The target was a bacterial plasmid stabilization protein: MNYAARWQLVVDRDVHKTLQRFPKKDADRILSAIAEMATNPYSGDVSKMRGEREVWRRRVGPYRIFYEVLLPQRTVHIFRLVRRTSTTY

The starting antibody Fv, numbered sequentially along each chain, was: VH: QVQLVQSGAEVKKPGASVKVSCKAFGYDDYDLDIHWVRQAPGQGLEWVGWINLLFNQINYAQKFQGRVTMTRDTSISTAYMELSRLRSDDTAVYYCARQESRYFTLDIWGQGTMVTVSS VL: DIQMTQSPSSVSASVGDRVTIACRASESISKWFNWYQQRPGKAPQLLIYAISKLESGVPSRFSGSGSGTDFTLTINSLQPEDFATYYCQQNYGPPYTFGGGTKLEIK

Here is the predicted structure of the unmutated complex.
């Protein structure tokens, strides 16, 4: 039993709804990428976004996962998920 | 609308275990993040732990580490909290509460389950 | 762990009064601060979240304010249903600690 996960993962309700609309294979890939953030929120194909907070973007195929790293709280908050267009991050 | 319904009151002897259930109505599995909070008679609220449904993450308050187990059965929309090696100071009402994902608040609470530990 | 200190522990007041309840966090918790109301024999209910945002169905006589470490719940023109115990809580990070509570009693 693993009581010591490094990072608590919190997925916004809107991201949950968006995942439900994607093909199951794609949703599983996205969830696997999010699960990796529990051990290292900076792993994978990631970029830091400009702004007042620690906001990051992770690429997963045509998808972009936007998340906030709440460092003192040891929490990763996944607040946006989009399918890439030619102008989308 | 989400509603949480808990199992009934329990009377236990010191050294026993108790398992409290929390059944959720009106939600899907992706929305169920459950906290357990207890309240001893005449006292305040004490956070016991949390289970994240989506990633099966568990976080227990240090005080309960090694004695508490939080589980779930998604087929019946039910979360469980089991507390072992009960002591008289475990006598409390045990609440389950849902964390909503936008502000991380405990916006929906079960009715509570009284657990009495006595000789 | 982040300690949440409420004051006062109890208040006696009359219908129509204005009451304030204070809560102090042992370290800065930003906006991750909530108030809960617990009526006798009932489960707690979310009252205010993110310092000052009222939960759906909460009357406008309730308000929250504060920043950083110091937070206040204000009830204007008390009603009979407001006599309850009030708990602050930080949801900045686990363990998600509550204040000790403030019992509001009818005078």
């Amino acid at each position: 039993m693993n009581y010591a996960a490094r990072w608590q993962l919190v997925v916004d309700r809107d991201v949950h709804k968006t995942l439900q609309r994607f093909p199951k294979k794609d949703a599983d890939r996205i969830l696997s990428a999010i699960a990796e953030m529990a051990t290292n929120p900076y792993s994978g194909d990631v970029s830091k976004m400009r702004g007042e907070r620690e906001v990051w973007r992770r690429r997963v195929g045509p998808y972009r996962i936007f998340y906030e790293v709440l460092l003192p709280q040891r929490t990763v908050h996944i607040f946006r998920l989009v399918r890439r267009t030619s102008t989308t991050y | 609308q989400v509603q949480l319904v808990q199992s009934g009151a329990e009377v236990k002897k010191p050294g026993a275990s108790v398992k409290v259930s929390c059944k959720a109505f009106g939600y899907d599995d992706y929305d169920l993040d459950i906290h357990w909070v207890r309240q001893a008679p005449g006292q305040g609220l004490e956070w016991v732990g949390w289970i994240n449904l989506l990633f099966n993450q568990i976080n227990y308050a240090q005080k309960f580490q090694g004695r508490v187990t939080m589980t779930r059965d998604t087929s019946i929309s039910t979360a469980y909290m089991e507390l072992s090696r009960l002591r008289s100071d475990d006598t409390a009402v045990y609440y389950c509460a849902r964390q909503e994902s936008r502000y991380f608040t405990l916006d929906i609470w079960g009715q509570g389950t009284m657990v009495t530990v006595s000789s | 762990d982040i300690q949440m200190t409420q004051s006062p522990s109890s208040v006696s007041a009359s219908v129509g009064d204005r009451v304030t309840i204070a809560c102090r966090a042992s370290e800065s918790i930003s906006k991750w601060f909530n108030w809960y109301q617990q009526r006798p024999g009932k489960a707690p209910q979310l009252l205010i979240y993110a310092i000052s945002k009222l939960e759906s169905g909460v009357p406008s006589r309730f308000s929250g304010s504060g920043s950083g470490t110091d937070f206040t719940l204000t009830i204007n023109s008390l009603q009979p249903e407001d006599f309850a115990t009030y708990y602050c809580q930080q949801n900045y990070g686990p363990p998600y600690t509550f204040g000790g509570g403030t019992k509001l009693e009818i005078k």

All structures and binding effects here were computed predictions, not measurements.

The first mutant was VH R102F/F104Y. In CDR-H3, Arg102 only grazed target Asp12 and His77, while Phe104 rested against target Val10, Leu70, Thr75 and His77. With this pair introduced, predicted binding was far looser, and the start remained the working design. No reliable pose emerged. An added hydroxyl may have suited that largely nonpolar patch poorly, though either substitution could have been responsible.

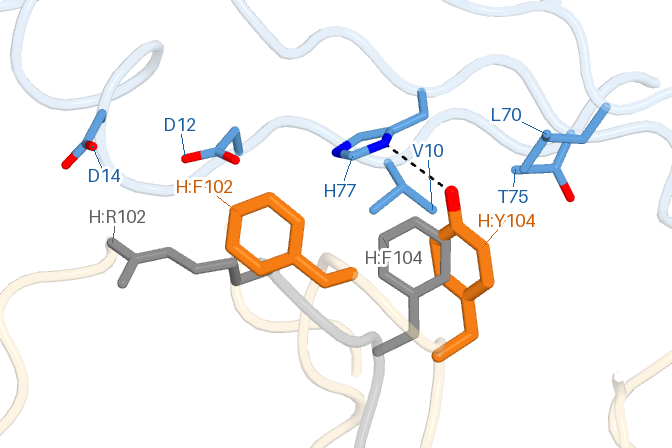
VH R102F/F104Y with target Val10, Asp12, Leu70, Thr75 and His77 (old side chains gray, new ones orange, target residues blue). The close-ups each come from a single predicted structure, whose polar contacts are dashed; the discussion ignores those that don't recur across predictions.

VH L54K came with VL S30M. VH Leu54 lay against target Val11 and His16, whereas VL Ser30 had no stable contact. This mutant was flagged as probably binding more loosely than the working design. Its placement was uncertain, but putting a charge beside a valine was a plausible cost.

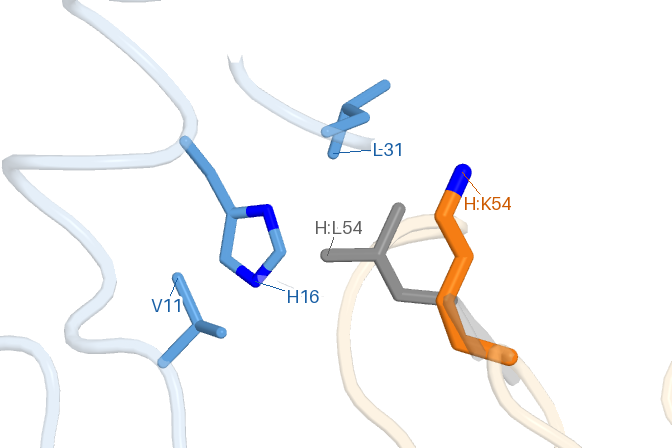
VH L54K with target Val11, His16 and Leu31.

VL Y92N/Y96F altered CDR-L3, where Tyr92 touched target Pro72 and Tyr96 hydrogen-bonded to target Gln8. When both entered the working design, modelled binding declined. The new contacts could not be established. A small polar asparagine may have covered the proline poorly, but its effect was not isolated.

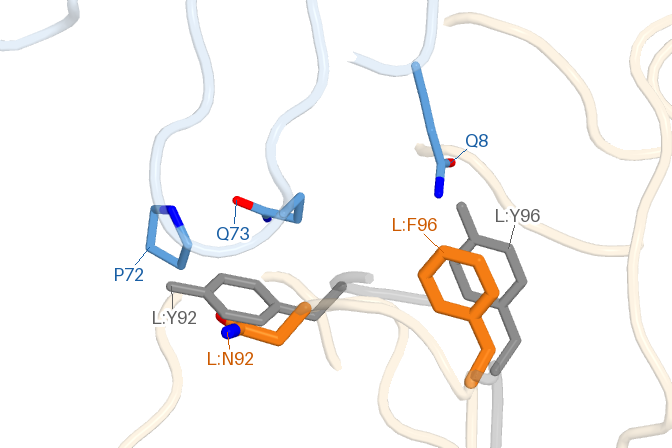
VL Y92N/Y96F with target Gln8, Pro72 and Gln73.

VH W50G/Q57M changed two CDR-H2 residues lying against target Gln8. VH Gln57 also touched target Leu9 and hydrogen-bonded to the target backbone at Trp7 and Leu9. The substitutions greatly reduced predicted affinity and left no trustworthy pose. Glycine removed a broad ring and methionine lacked the amide, so both could have contributed.

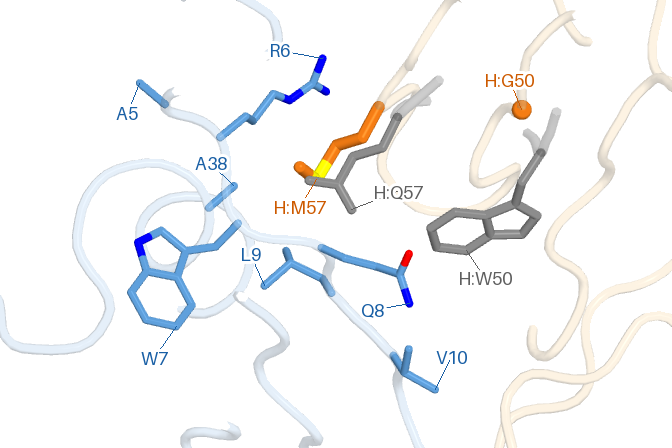
VH W50G/Q57M with target Trp7, Gln8, Leu9 and Val10.

VH F104P with VL Y96W replaced the ring on the target's Val10 and Leu70 patch and the tyrosine bonded to target Gln8. What the pair did was cut modelled binding sharply. No dependable pose was found. Proline may have lost packing or bent the loop, and tryptophan may have crowded its neighbours.

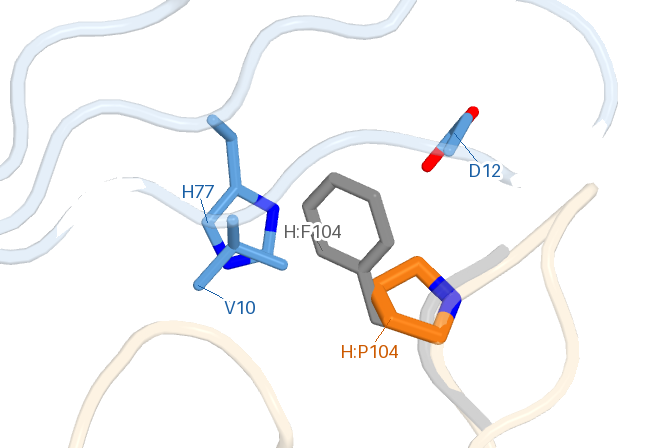
VH F104P with target Val10, Asp12 and His77, the old binder overlaid on the new pose.

VH Q57S, alone, shortened the side chain that reached the backbone of target Trp7 and Leu9. With serine there, binding was expected to be much looser. The complex could not be placed with confidence, but serine was probably too short to make the same hydrogen bonds.

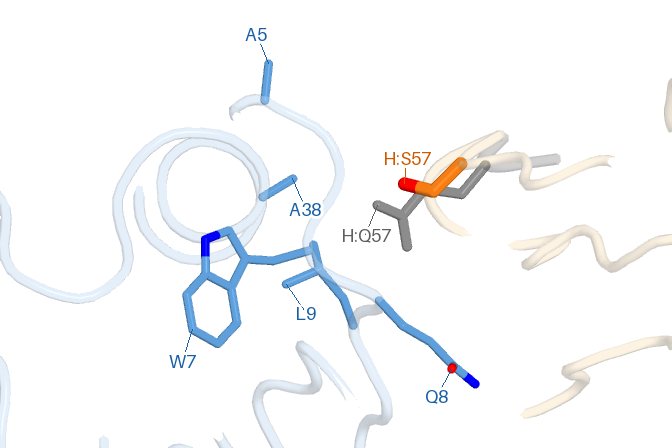
VH Q57S with target Trp7, Gln8 and Leu9.

VH Q57H offered that same stretch of target backbone a ring in place of the amide. The prediction flagged it as a weaker binder than the working design, again without a reliable pose. Histidine can donate and accept hydrogen bonds, which may explain why it cost less than serine, but it presumably lacked glutamine's reach and geometry.

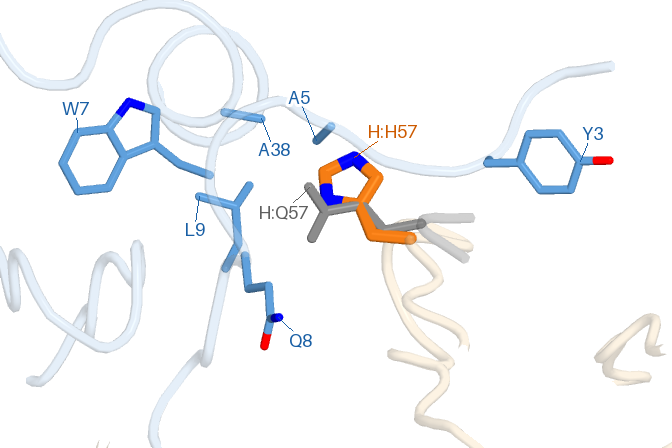
VH Q57H with target Trp7, Gln8, Leu9 and Ala38.

VH D31T removed a CDR-H1 charge that only brushed target Arg13 and His16. When it was introduced, predicted binding improved, and this mutant became the working design. VH Thr31 made no lasting contact, while elsewhere VL Lys31 was no longer near the like charge of target Arg53. Any benefit seemed indirect, as the local contacts did not explain it.

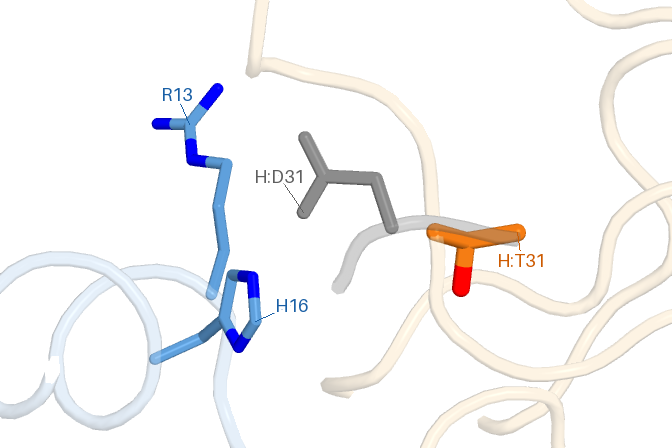
VH D31T with target Arg13 and His16.

VH S101L replaced a CDR-H3 serine that now touched and hydrogen-bonded to target Asp12, its backbone bonding to target His77. The substitution severely reduced computed affinity, and no credible pose remained. Leucine probably sacrificed the hydroxyl's bond while pressing nonpolar bulk against a carboxylate.

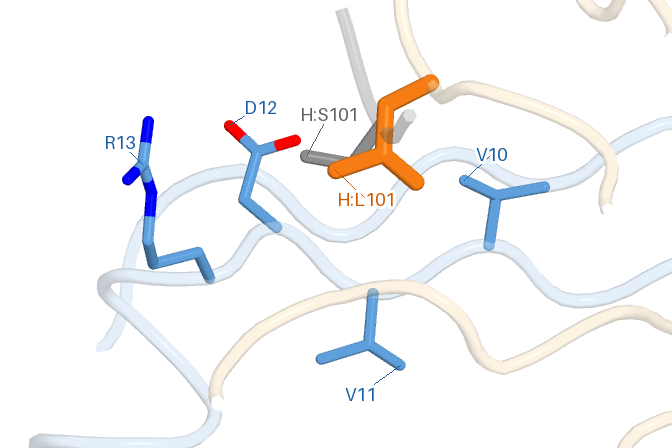
VH S101L with target Val10, Val11, Asp12 and Arg13.

VH S101F swapped the same partner of target Asp12 for an aromatic ring. Its effect was a steep drop in predicted binding. The contacts were again uncertain, but the two results together suggested a tight polar site unsuited to large hydrophobic side chains.

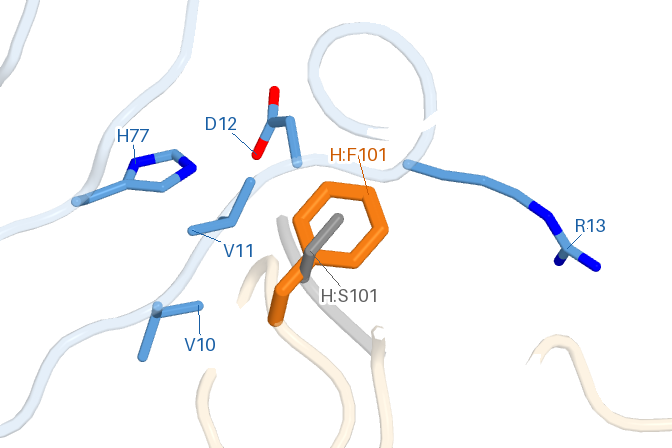
VH S101F with target Asp12, Arg13 and His77.

VL G93R/P94N changed two CDR-L3 residues with no consistent hold on the target. With both in place, modelled binding was tighter, and they joined the working design. VL Arg93 lay against target Pro72, and VL Asn94 hydrogen-bonded to target Gln8, which lost its bond to VL Tyr96. VH Tyr30 gained contact with target Arg13, and VH Leu54 left target Leu31. Engaging two idle positions probably helped, although neither could be credited alone.

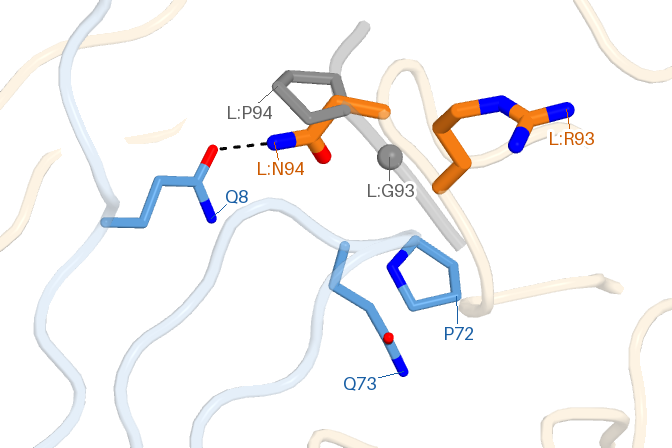
VL G93R/P94N with target Gln8, Pro72 and Gln73.

VL Y92I replaced a tyrosine that rested on target Pro72 and shared a backbone-to-backbone hydrogen bond with target Gln73. Its predicted binding was about level with the working design, so it was not kept. VL Ile92 touched both residues without that bond. VL Trp32 lost target Leu70, while VH Leu54 gained target His16 and Leu31. Nonpolar bulk apparently sufficed here without a ring.

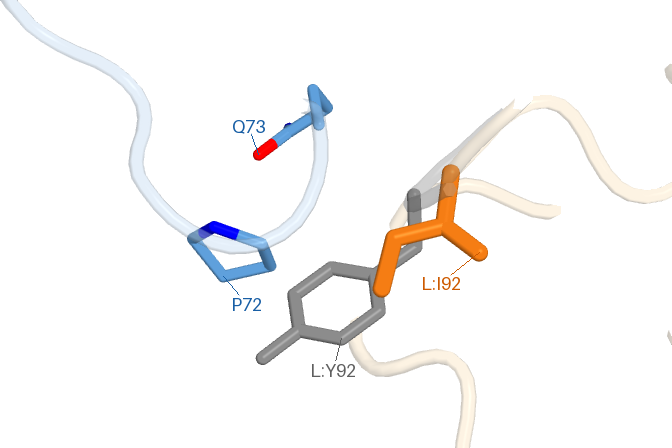
VL Y92I with target Pro72 and Gln73.

VH L32S shrank a CDR-H1 side chain that leaned on target His16. When it entered the working design, computed binding declined. VH Ser32 held no contact, and VH Tyr30 lost target Arg13. New contacts from VH Thr31, Asp33 and Leu54 to target His16, Gln8 and Leu31, respectively, apparently did not make up for the lost packing.

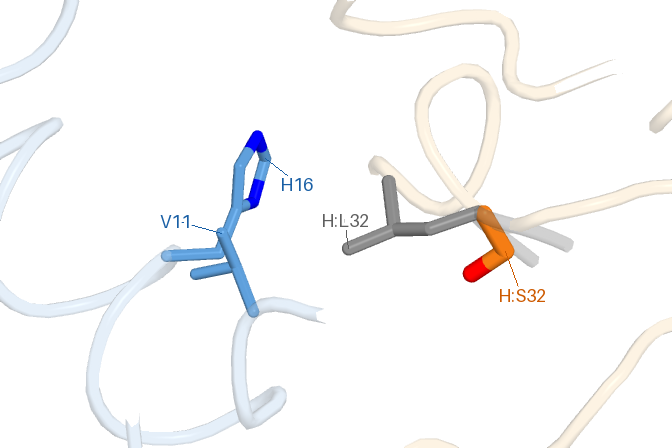
VH L32S with target Val11 and His16.

VH I58T changed a CDR-H2 residue with no persistent target contact. The substitution enhanced predicted affinity and was carried into the working design. VH Thr58 made no steady contact either, but VH Leu54 regained target Leu31, and VH Gln57 stopped packing against target Leu9 while keeping its hydrogen bonds. The loop may have shifted slightly, though the contacts left the cause open.

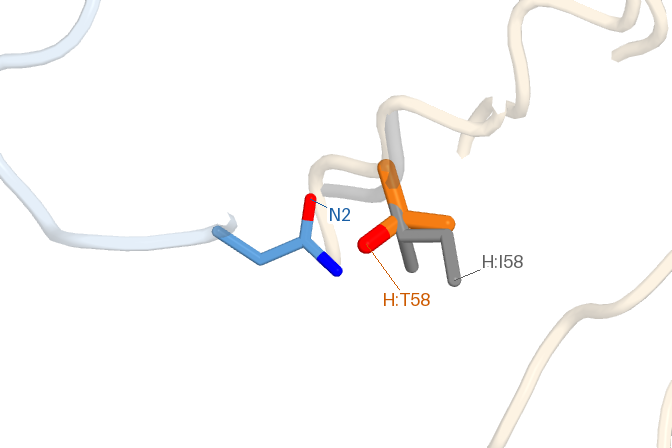
VH I58T with target Asn2.

VH F55W enlarged the ring seated among target Leu9, Val11, Leu31, Ile34 and Ala35. What it did was weaken modelled binding greatly. VH Trp55 touched the same residues, but VH Leu54 lost target Leu31. The larger ring may have fitted this hydrophobic pocket awkwardly, although so small a contact change hardly explained the size of the loss.

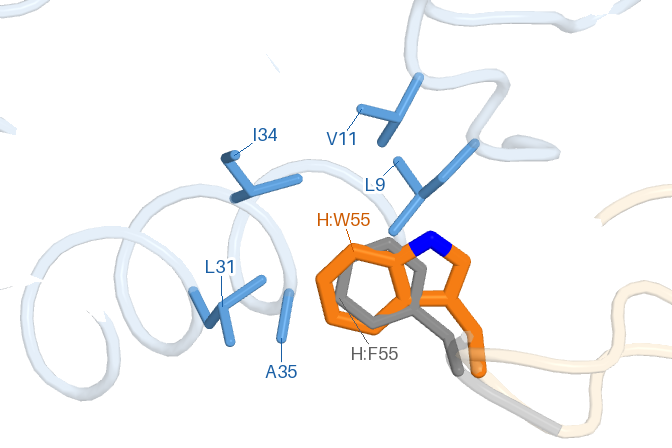
VH F55W with target Leu9, Val11, Leu31, Ile34 and Ala35.

VH D29F was paired with VL N91S. The backbone of VH Asp29 hydrogen-bonded to target His16, and VL Asn91 only skimmed target Gln73. With these introduced, predicted binding was far looser. VH Phe29 had no stable contact, and VL Ser91 stayed marginal. VH Thr31 took over target His16 from VH residues 29 and 32, VH Leu54 and Phe55 lost target Val11, and VH Arg98 came near the like charge of target Arg13. This suggested a rearranged CDR-H1, though neither substitution was tested alone.

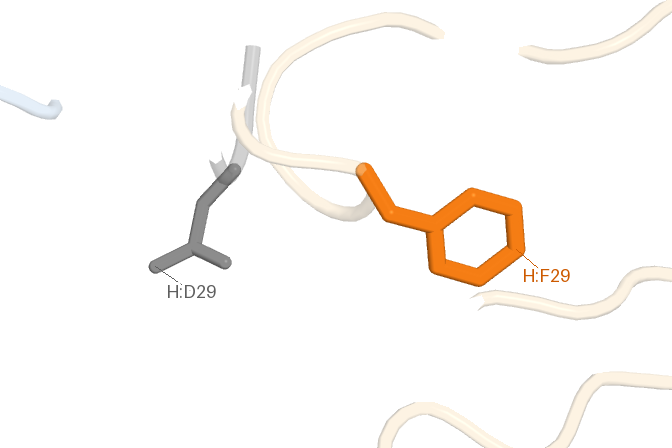
VH D29F, the old binder overlaid on the new pose, with no target residue near enough to draw.

The best design combined VH D31T/I58T with VL G93R/P94N. It was predicted to bind far better than the start, with moderate confidence in its interface: VH: QVQLVQSGAEVKKPGASVKVSCKAFGYDDYTLDIHWVRQAPGQGLEWVGWINLLFNQTNYAQKFQGRVTMTRDTSISTAYMELSRLRSDDTAVYYCARQESRYFTLDIWGQGTMVTVSS VL: DIQMTQSPSSVSASVGDRVTIACRASESISKWFNWYQQRPGKAPQLLIYAISKLESGVPSRFSGSGSGTDFTLTINSLQPEDFATYYCQQNYRNPYTFGGGTKLEIK

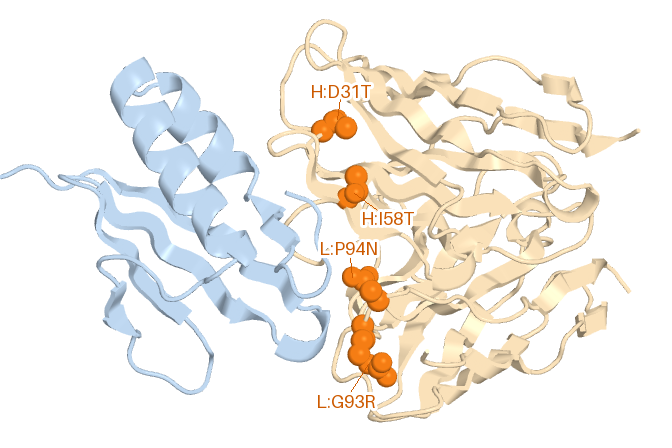
The whole final complex, with the target pale blue, the binder pale orange and side chains differing from the start as orange spheres.

Overall, the predictions favored a binder that paired hydrogen bonds along target Trp7 to Arg13 with nonpolar packing nearby. Single substitutions gave the firmest evidence: glutamine at VH 57 for the target's Trp7 and Leu9 backbone, a small polar serine at VH 101 for target Asp12, phenylalanine at VH 55 for the hydrophobic pocket, and leucine at VH 32 for target His16. Either tyrosine or isoleucine served at VL 92.

Paired substitutions gave less certain support to VH Phe104 on the target's Val10 and Leu70 patch, VH Leu54 on target Val11, VH Asp29 by target His16, VH Trp50 and VL Asn94 at target Gln8, and VL Arg93 at target Pro72. The predictions disfavored hydrophobic bulk at VH 101, a larger ring at VH 55, loss of the amide at VH 57 and a small polar residue at VH 32. Every predicted gain came from changing positions that had made little or no contact with the target.